# Fitting a helical minibinder to a bacterial isomerase domain

How can a helix grip a surface made mostly of strands? Its backbone hydrogen bonds are largely spent internally, so its side chains must do much of the work, here on a site that mixes oily, aromatic and charged groups. The target is a bacterial protein containing a mannose-6-phosphate isomerase type II C-terminal domain.

Target sequence: MMNKIQKPWGHEEIWAQTSNYVGKILVINKGHQLSYQYHQKKEETILVLEGLLEVEFEKSGKREKKILKPGNTFHNPPLQKHRFTALENCRLVEVSTPHLDDVIRLEDNYGRTAE

Starting binder: SEAEIIAMMGALAQDPDSTFGREAGRRMFRLMRRLGRMDPDDPAYRSILRELYRLYEEYRAAAIEALRSQ

In silico complex, binder last:
């Protein structure tokens, strides 16, 4: 059964896993965040369903921040450094190319950067 | 529960007998990717987002119905 995957910041729920794309719900607990990371081949897009999400990302060599509300989207092409932080409890829809283990973590509050 | 609904959406997306489930999942992927690459000030953004929300709700409803039929 495709279902919940526990994470230190909340959990993921998979609503599609095909050879052409992957669809997930990300549930991020208030005050928690994903790692600052990028993907070598994976392209992903998120849509905020609920909550208030801070996105840190690299643009022109500088780290910038953007606040997303329900209905806002954010696109991460390959090599785009980014981090999601839940300013309120968040639910996001994510779709991506099917590169499931493609993550390089640069900063992580949960000790996962050695991967 | 919401987790059961999401899991059933996944089952429908891969079910060879569910043309709707497979098409709904693929279309959500395409609409999401289109929105993410689009300027949020594009006049089409809101209409595409509205279509995506409608599709998501339709997909959830199909999953709920499938769960009730078990």
């Amino acid at each position: 059964m495709m279902n919940k995957i526990q994470k230190p910041w909340g959990h993921e729920e998979i609503w599609a896993q095909t050879s052409n794309y992957v669809g997930k719900i990300l549930v991020i607990n208030k005050g928690h965040q994903l790692s600052y990371q990028y993907h070598q081949k994976k392209e992903e897009t998120i849509l905020v369903l609920e909550g208030l999400l801070e996105v840190e990302f690299e643009k022109s060599g500088k780290r910038e921040k953007k606040i997303l509300k329900p209905g806002n989207t954010f696109h991460n092409p390959p090599l785009q450094k980014h981090r999601f932080t839940a300013l309120e409890n968040c639910r996001l829809v994510e779709v991506s190319t099917p590169h499931l283990d493609d993550v390089i973590r640069l900063e992580d509050n949960y000790g996962r950067t050695a991967e | 529960s919401e987790a059961e609904i999401i899991a059933m959406m996944g089952a429908l997306a891969q079910d060879p007998d569910s043309t709707f489930g497979r098409e709904a999942g693929r279309r959500m992927f395409r609409l999401m990717r289109r929105l993410g690459r689009m300027d949020p000030d594009d006049p089409a953004y809101r209409s595409i987002l509205r279509e995506l929300y409608r599709l998501y709700e339709e997909y959830r409803a199909a999953a709920i119905e499938a769960l009730r039929s078990q």

The binder has three helices. The first lies near the target's Trp15, the second reaches Tyr21 and the strands bearing Thr45 and Val95, and the third meets Gly71 and Thr73. Every structure and binding outcome here is computed, not measured. Each step makes substitutions in the baseline, the best binder so far.

## Step 1: Position 53

Problem: With tyrosine 53 changed to leucine, is the binder predicted to hold the target less or more avidly than the baseline?

Solution: Less avidly, in the model. Tyr53, on the third helix, hydrogen-bonds to the backbone of the target's Gly71. Leucine has no hydroxyl and only grazes target Leu47. Binder Leu52 picks up contact with Leu47, but Met9 and Tyr59 lose interactions with target Trp15, and Arg37 leaves target His75. The missing hydrogen bond probably contributes, and tyrosine stays.

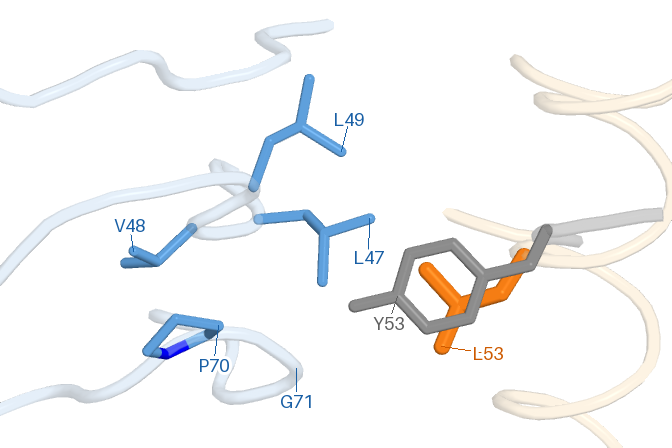
Tyrosine 53 to leucine, with the old side chain gray, the new one orange, and target residues including Leu47 and Gly71 blue. Dashes in these pictures mark polar contacts in a single prediction; a bond that most other predictions lack is treated as absent in the text.

## Step 2: Position 29

Problem: Does changing phenylalanine 29 to asparagine enhance predicted affinity?

Solution: No, predicted affinity is greatly diminished. From the second helix, Phe29 rests against the target's Tyr21, Val95 and Ser96. With asparagine, the model finds no reliable placement for the binder. A small amide seems a poor replacement for a broad nonpolar ring, and the baseline stands.

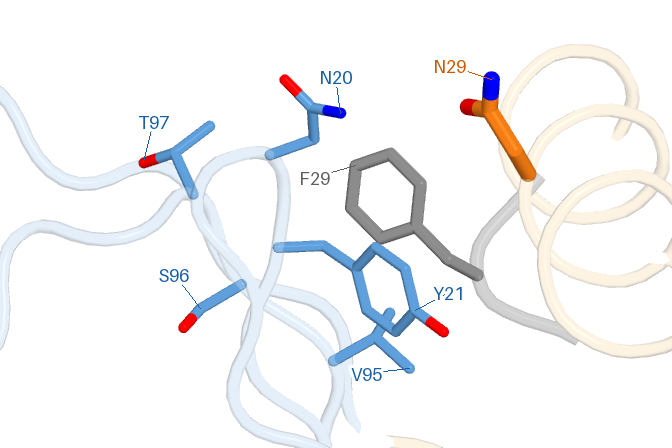
Phenylalanine 29 to asparagine, overlaid on the earlier pose near target Tyr21, Val95 and Ser96.

## Step 3: Positions 26, 29 and 33

Problem: How do arginine 26 to leucine, phenylalanine 29 to leucine and arginine 33 to tyrosine alter modelled recognition?

Solution: Predicted recognition worsens sharply. In the baseline, the backbone of Arg26 hydrogen-bonds to target Tyr21, Phe29 lies against that same residue, and Arg33 touches target Glu43. The variant has no dependable pose and is dropped. Losing the ring at 29 is a plausible cause, but three simultaneous substitutions leave that open.

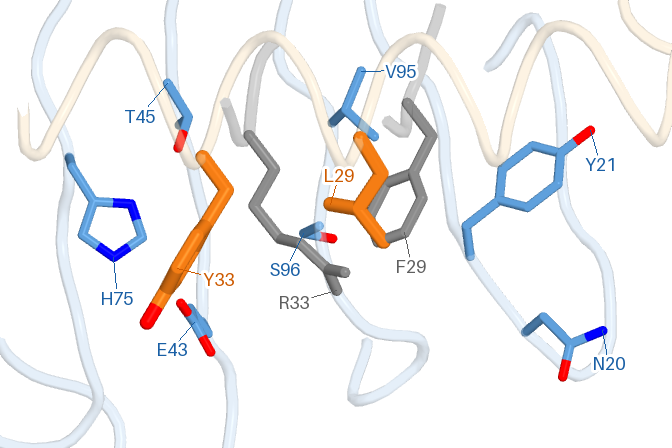
Phenylalanine 29 to leucine and arginine 33 to tyrosine, near target Tyr21, Glu43 and Val95.

## Step 4: Positions 10, 11 and 33

Problem: Is a variant with glycine 10 to phenylalanine, alanine 11 to arginine and arginine 33 to glutamine expected to bind less or more avidly?

Solution: More avidly, by prediction, and it becomes the baseline. Gly10, on the first helix, offers only a backbone hydrogen bond to target Trp15. Phe10 keeps it and spreads a ring over the target's Ile14, Trp15 and Ala16. Gln33 trades arginine's contact with target Glu43 for a hydrogen bond to target Thr45. Arg11 brushes target Met1, whereas alanine has no steady partner. Both the added packing and the new bond could help, and their shares cannot be separated.

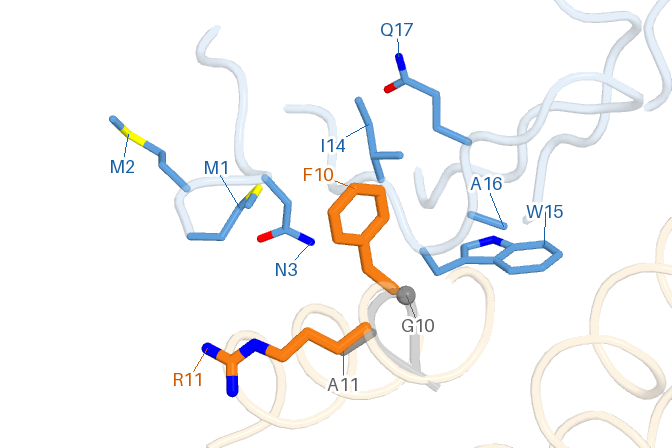
Glycine 10 to phenylalanine and alanine 11 to arginine, beside target Met1, Ile14, Trp15 and Ala16.

## Step 5: Position 59

Problem: Does tyrosine 59 to phenylalanine enhance predicted affinity?

Solution: Yes, predicted affinity is enhanced, and Phe59 is carried forward. Both rings sit against target Trp15 from the third helix. In the step 4 design, Tyr59 makes no hydrogen bond to the target, so removing its hydroxyl may spare the cost of burying an unpaired polar group. Elsewhere, Gln33 gains contact with target Glu43, while Phe10 loses its backbone bond to Trp15.

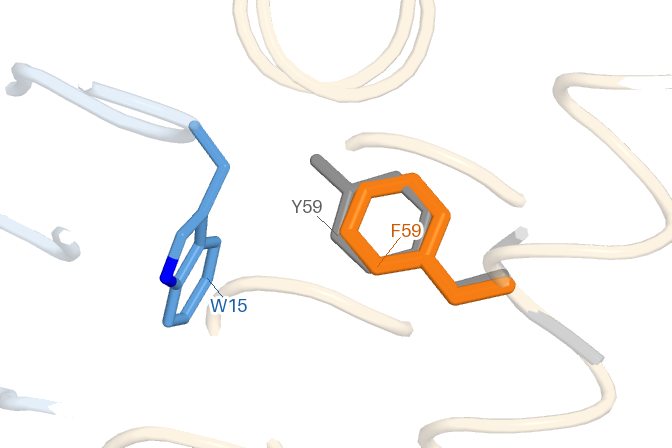
Tyrosine 59 to phenylalanine, next to target Trp15.

## Step 6: Position 10

Problem: How does phenylalanine 10 to leucine alter modelled recognition?

Solution: Predicted recognition is essentially unchanged, so Phe10 remains. Leucine gives up target Asn3 but still covers Ile14, Trp15 and Ala16, and regains the backbone bond to Trp15. Binder Tyr45 adds hydrogen bonds to the backbone of target Gly71 and Thr73, while Gln33 loses some packing. This patch apparently does not require an aromatic ring.

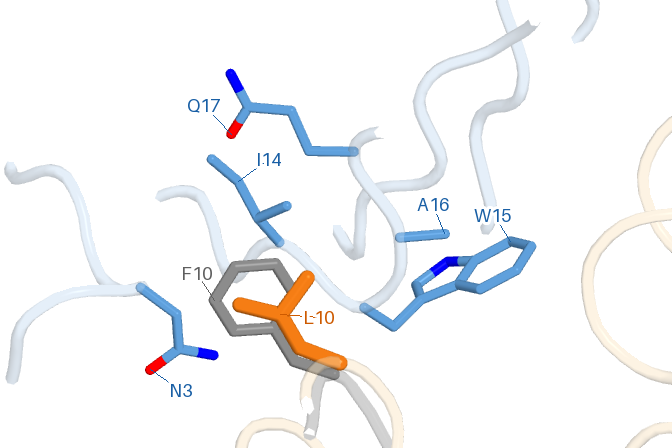
Phenylalanine 10 to leucine, against target Asn3, Ile14, Trp15 and Ala16.

## Step 7: Positions 26 and 32

Problem: With arginine 26 to aspartate and methionine 32 to lysine, is predicted binding less or more avid?

Solution: Far less avid, in the model. Met32, on the second helix, nestles among the target's Thr45, Ile46, Leu47, Val93 and Val95. Lysine would bring a charge into that mostly nonpolar patch, while aspartate reverses the charge at a position bonded to target Tyr21. Either could explain why no convincing complex emerges, and neither is kept.

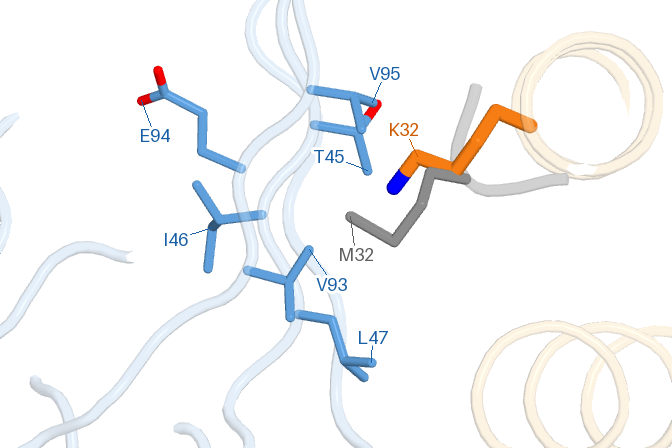
Methionine 32 to lysine, superimposed on the earlier pose among target Thr45, Leu47, Val93 and Val95.

## Step 8: Positions 28 and 32

Problem: Do methionine 28 to glutamine and methionine 32 to leucine enhance predicted affinity?

Solution: No, predicted affinity falls steeply, and the baseline holds. Met28 leans on target Trp15, one helical turn from Met32 and its nonpolar patch. The variant's placement is uncertain. Glutamine may be too polar for the tryptophan face, or branched leucine may fit where flexible methionine does only with strain; the pair cannot tell us which.

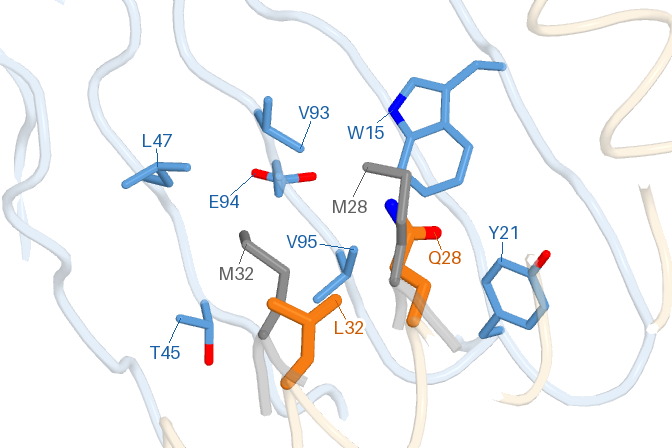
Methionine 28 to glutamine and methionine 32 to leucine, overlaid on the earlier pose near target Trp15, Leu47 and Val93.

## Step 9: Position 29

Problem: How does phenylalanine 29 to lysine alter modelled recognition?

Solution: Predicted recognition becomes much worse. The ring's contacts with target Tyr21, Val95 and Ser96 give way to a binder that cannot be placed with confidence. Lysine has more reach than asparagine, yet is flexible and charged. Together, the two suggest that this site favors a flat, largely nonpolar surface. Phe29 is retained.

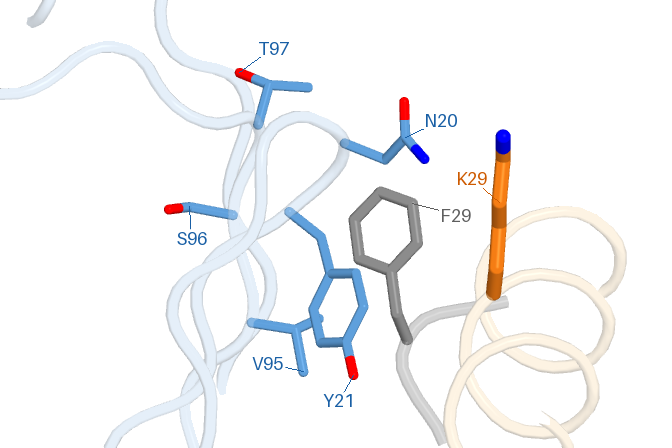
Phenylalanine 29 to lysine, set on the earlier pose beside target Tyr21, Val95 and Ser96.

## Step 10: Position 14

Problem: Is the glutamine 14 to asparagine variant expected to bind less or more avidly?

Solution: Less avidly, the model predicts, so glutamine stays. Binder Gln14 hydrogen-bonds to the backbone of target Gln17. Asparagine carries the same amide on a chain one carbon shorter and only skims target Ala16, Gln17 and Thr18, which suggests that reach matters. Gln33 also loses its contacts with target Glu43, Thr45 and Val95.

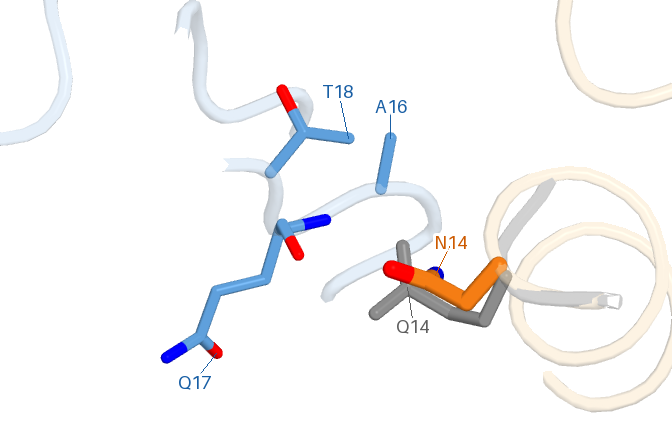
Glutamine 14 to asparagine, alongside target Ala16, Gln17 and Thr18.

## Step 11: Positions 32 and 52

Problem: Do methionine 32 to tryptophan and leucine 52 to tryptophan enhance predicted affinity?

Solution: No, predicted affinity is severely diminished. In the baseline, Met32 already lies against target Leu47 and its neighbours, while Leu52 just reaches Leu47 from the third helix. Two bulky rings may overcrowd this shared space, although neither is tested alone. The variant yields no trustworthy pose and is set aside.

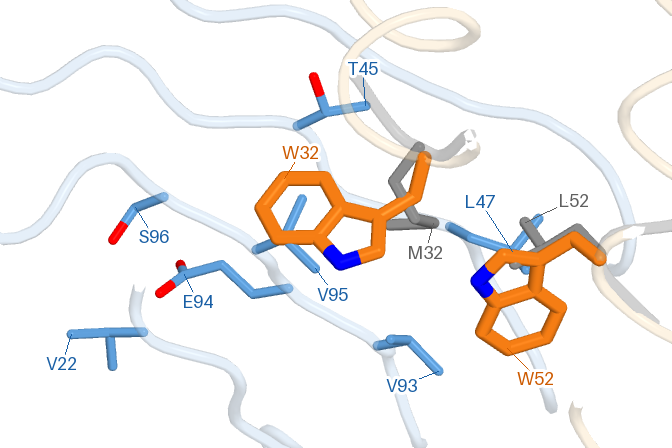
Methionine 32 to tryptophan and leucine 52 to tryptophan, overlaid on the earlier pose near target Thr45, Leu47 and Val93.

## Step 12: Positions 7, 10 and 49

Problem: How do alanine 7 to serine, phenylalanine 10 to methionine and leucine 49 to valine alter modelled recognition?

Solution: Predicted recognition worsens greatly, and all three are discarded. Ser7 loosens alanine's contact with target Met1. Met10 keeps the target's Asn3, Ile14 and Trp15 and gains a backbone bond to Trp15, but misses Ala16. Val49 still meets target Gly71. With other contacts both gained and lost, these modest shifts do not explain so large a drop.

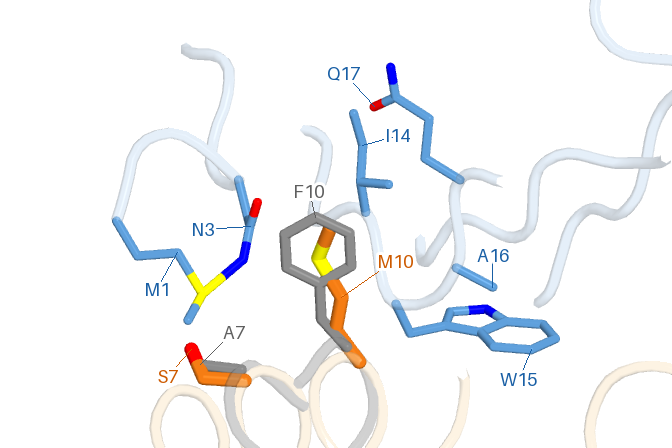
Phenylalanine 10 to methionine and alanine 7 to serine, near target Met1, Ile14, Trp15 and Ala16.

## Step 13: Position 26

Problem: With arginine 26 to methionine, is predicted binding less or more avid?

Solution: About equally avid, in the model, so Arg26 stays. Met26 preserves the hydrogen bond to target Tyr21 and adds packing against Asn20 and Tyr21. Elsewhere, new hydrogen bonds accompany lost packing by Gln33 and Tyr53. Since the bond to Tyr21 uses the binder's backbone, arginine's charge appears dispensable.

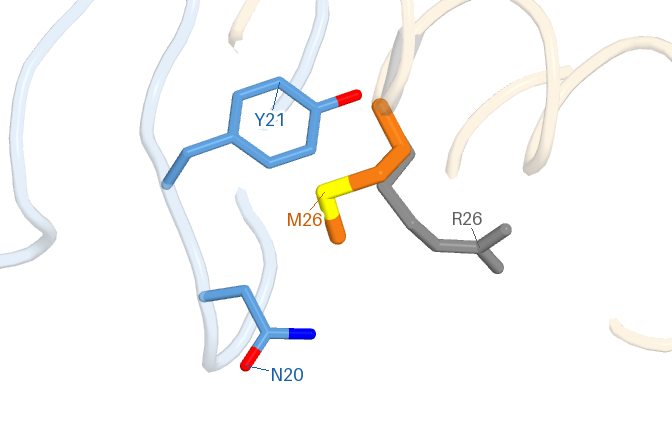
Arginine 26 to methionine, beside target Asn20 and Tyr21.

## Step 14: Positions 26 and 29

Problem: Do arginine 26 to leucine and phenylalanine 29 to methionine enhance predicted affinity?

Solution: No, predicted affinity is much diminished, and the baseline is unchanged. Leu26 touches target Tyr21 but lacks the backbone hydrogen bond. Met29 reaches target Tyr21 and Val95 but not Ser96. Nonpolar character alone may be insufficient at 29, though Leu26, also present in step 3, could share responsibility.

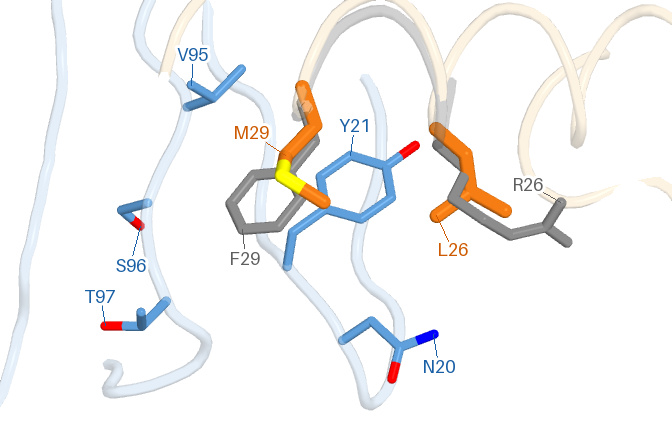
Arginine 26 to leucine and phenylalanine 29 to methionine, near target Tyr21, Val95 and Ser96.

## Step 15: Positions 4 and 29

Problem: How do glutamate 4 to valine and phenylalanine 29 to tyrosine alter modelled recognition?

Solution: Predicted recognition improves, making this the new baseline. Tyr29 preserves the ring and its contacts with target Tyr21, Val95 and Ser96. Position 4, on the first helix, has no steady target contact before or after. Gln33 gains a hydrogen bond to the backbone of target Glu43, which may help, but the gain cannot be assigned to either substitution.

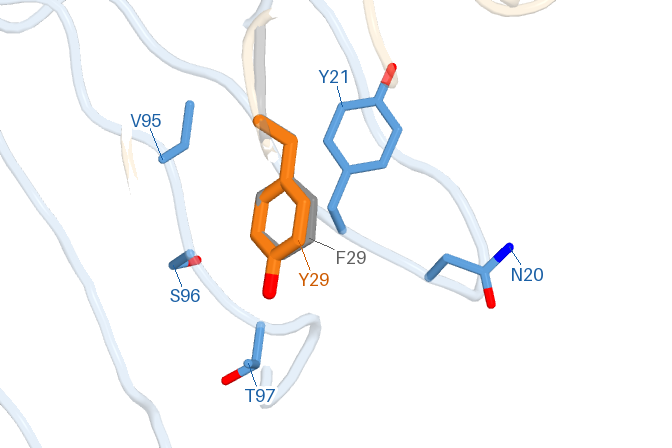
Phenylalanine 29 to tyrosine, against target Tyr21, Val95 and Ser96.

## Step 16: Positions 28 and 32

Problem: Is a variant with methionine 28 to tryptophan and methionine 32 to tyrosine expected to bind less or more avidly?

Solution: Far less avidly, by prediction, so both methionines remain. They fit against target Trp15 and the patch around Leu47 and Val93, whereas the variant has no credible docking position. Rigid, larger rings may hold the second helix away from the target.

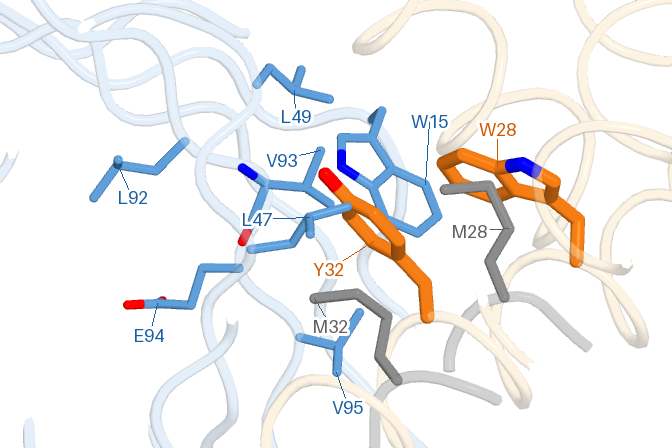
Methionine 28 to tryptophan and methionine 32 to tyrosine, superimposed on the earlier pose near target Trp15, Leu47 and Val93.

## The resulting binder

The best design comes from step 15 and carries Val4, Phe10, Arg11, Tyr29, Gln33 and Phe59. It is predicted to bind far better than the starting binder, with a confidently modelled interface.

Final binder: SEAVIIAMMFRLAQDPDSTFGREAGRRMYRLMQRLGRMDPDDPAYRSILRELYRLYEEFRAAAIEALRSQ

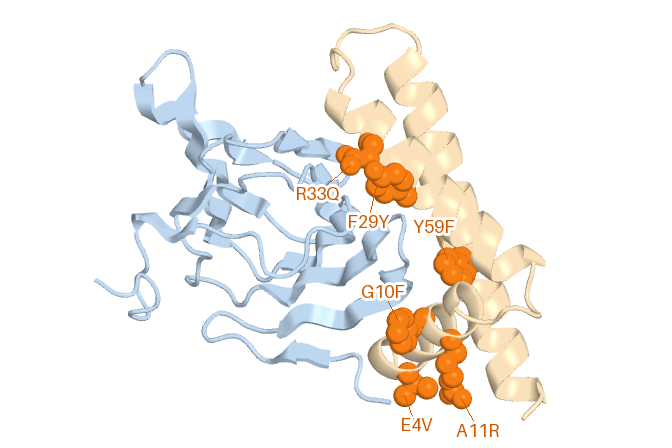
The final complex, with the target pale blue, the binder pale orange, and side chains that differ from the start as orange spheres.

## What this target wants

The predictions favor a nonpolar cluster around target Trp15, supplied by binder Ile6, Met9, Met28, Phe59 and either phenylalanine or leucine at 10. On the second helix, they favor phenylalanine or tyrosine at 29 and methionine at 32. Every replacement of Met32 fares far worse, though always alongside another substitution.

Around this core, they favor polar side chains long enough to reach their partners: Gln14 for the backbone of target Gln17, Tyr53 for that of Gly71, and probably Gln33 for Glu43 and Thr45. The salt bridges from Glu2 to target Arg91 and from Arg37 to target Glu43 appear in both starting and final models but are untested. Position 26 accepts arginine or methionine, both of which keep its backbone bond to target Tyr21.

The predictions disfavor asparagine or lysine at 29, shorter side chains at 14 and 53, and a hydroxyl at 59. More tentatively, they argue against charge or bulky rings in the space that Met32 fills.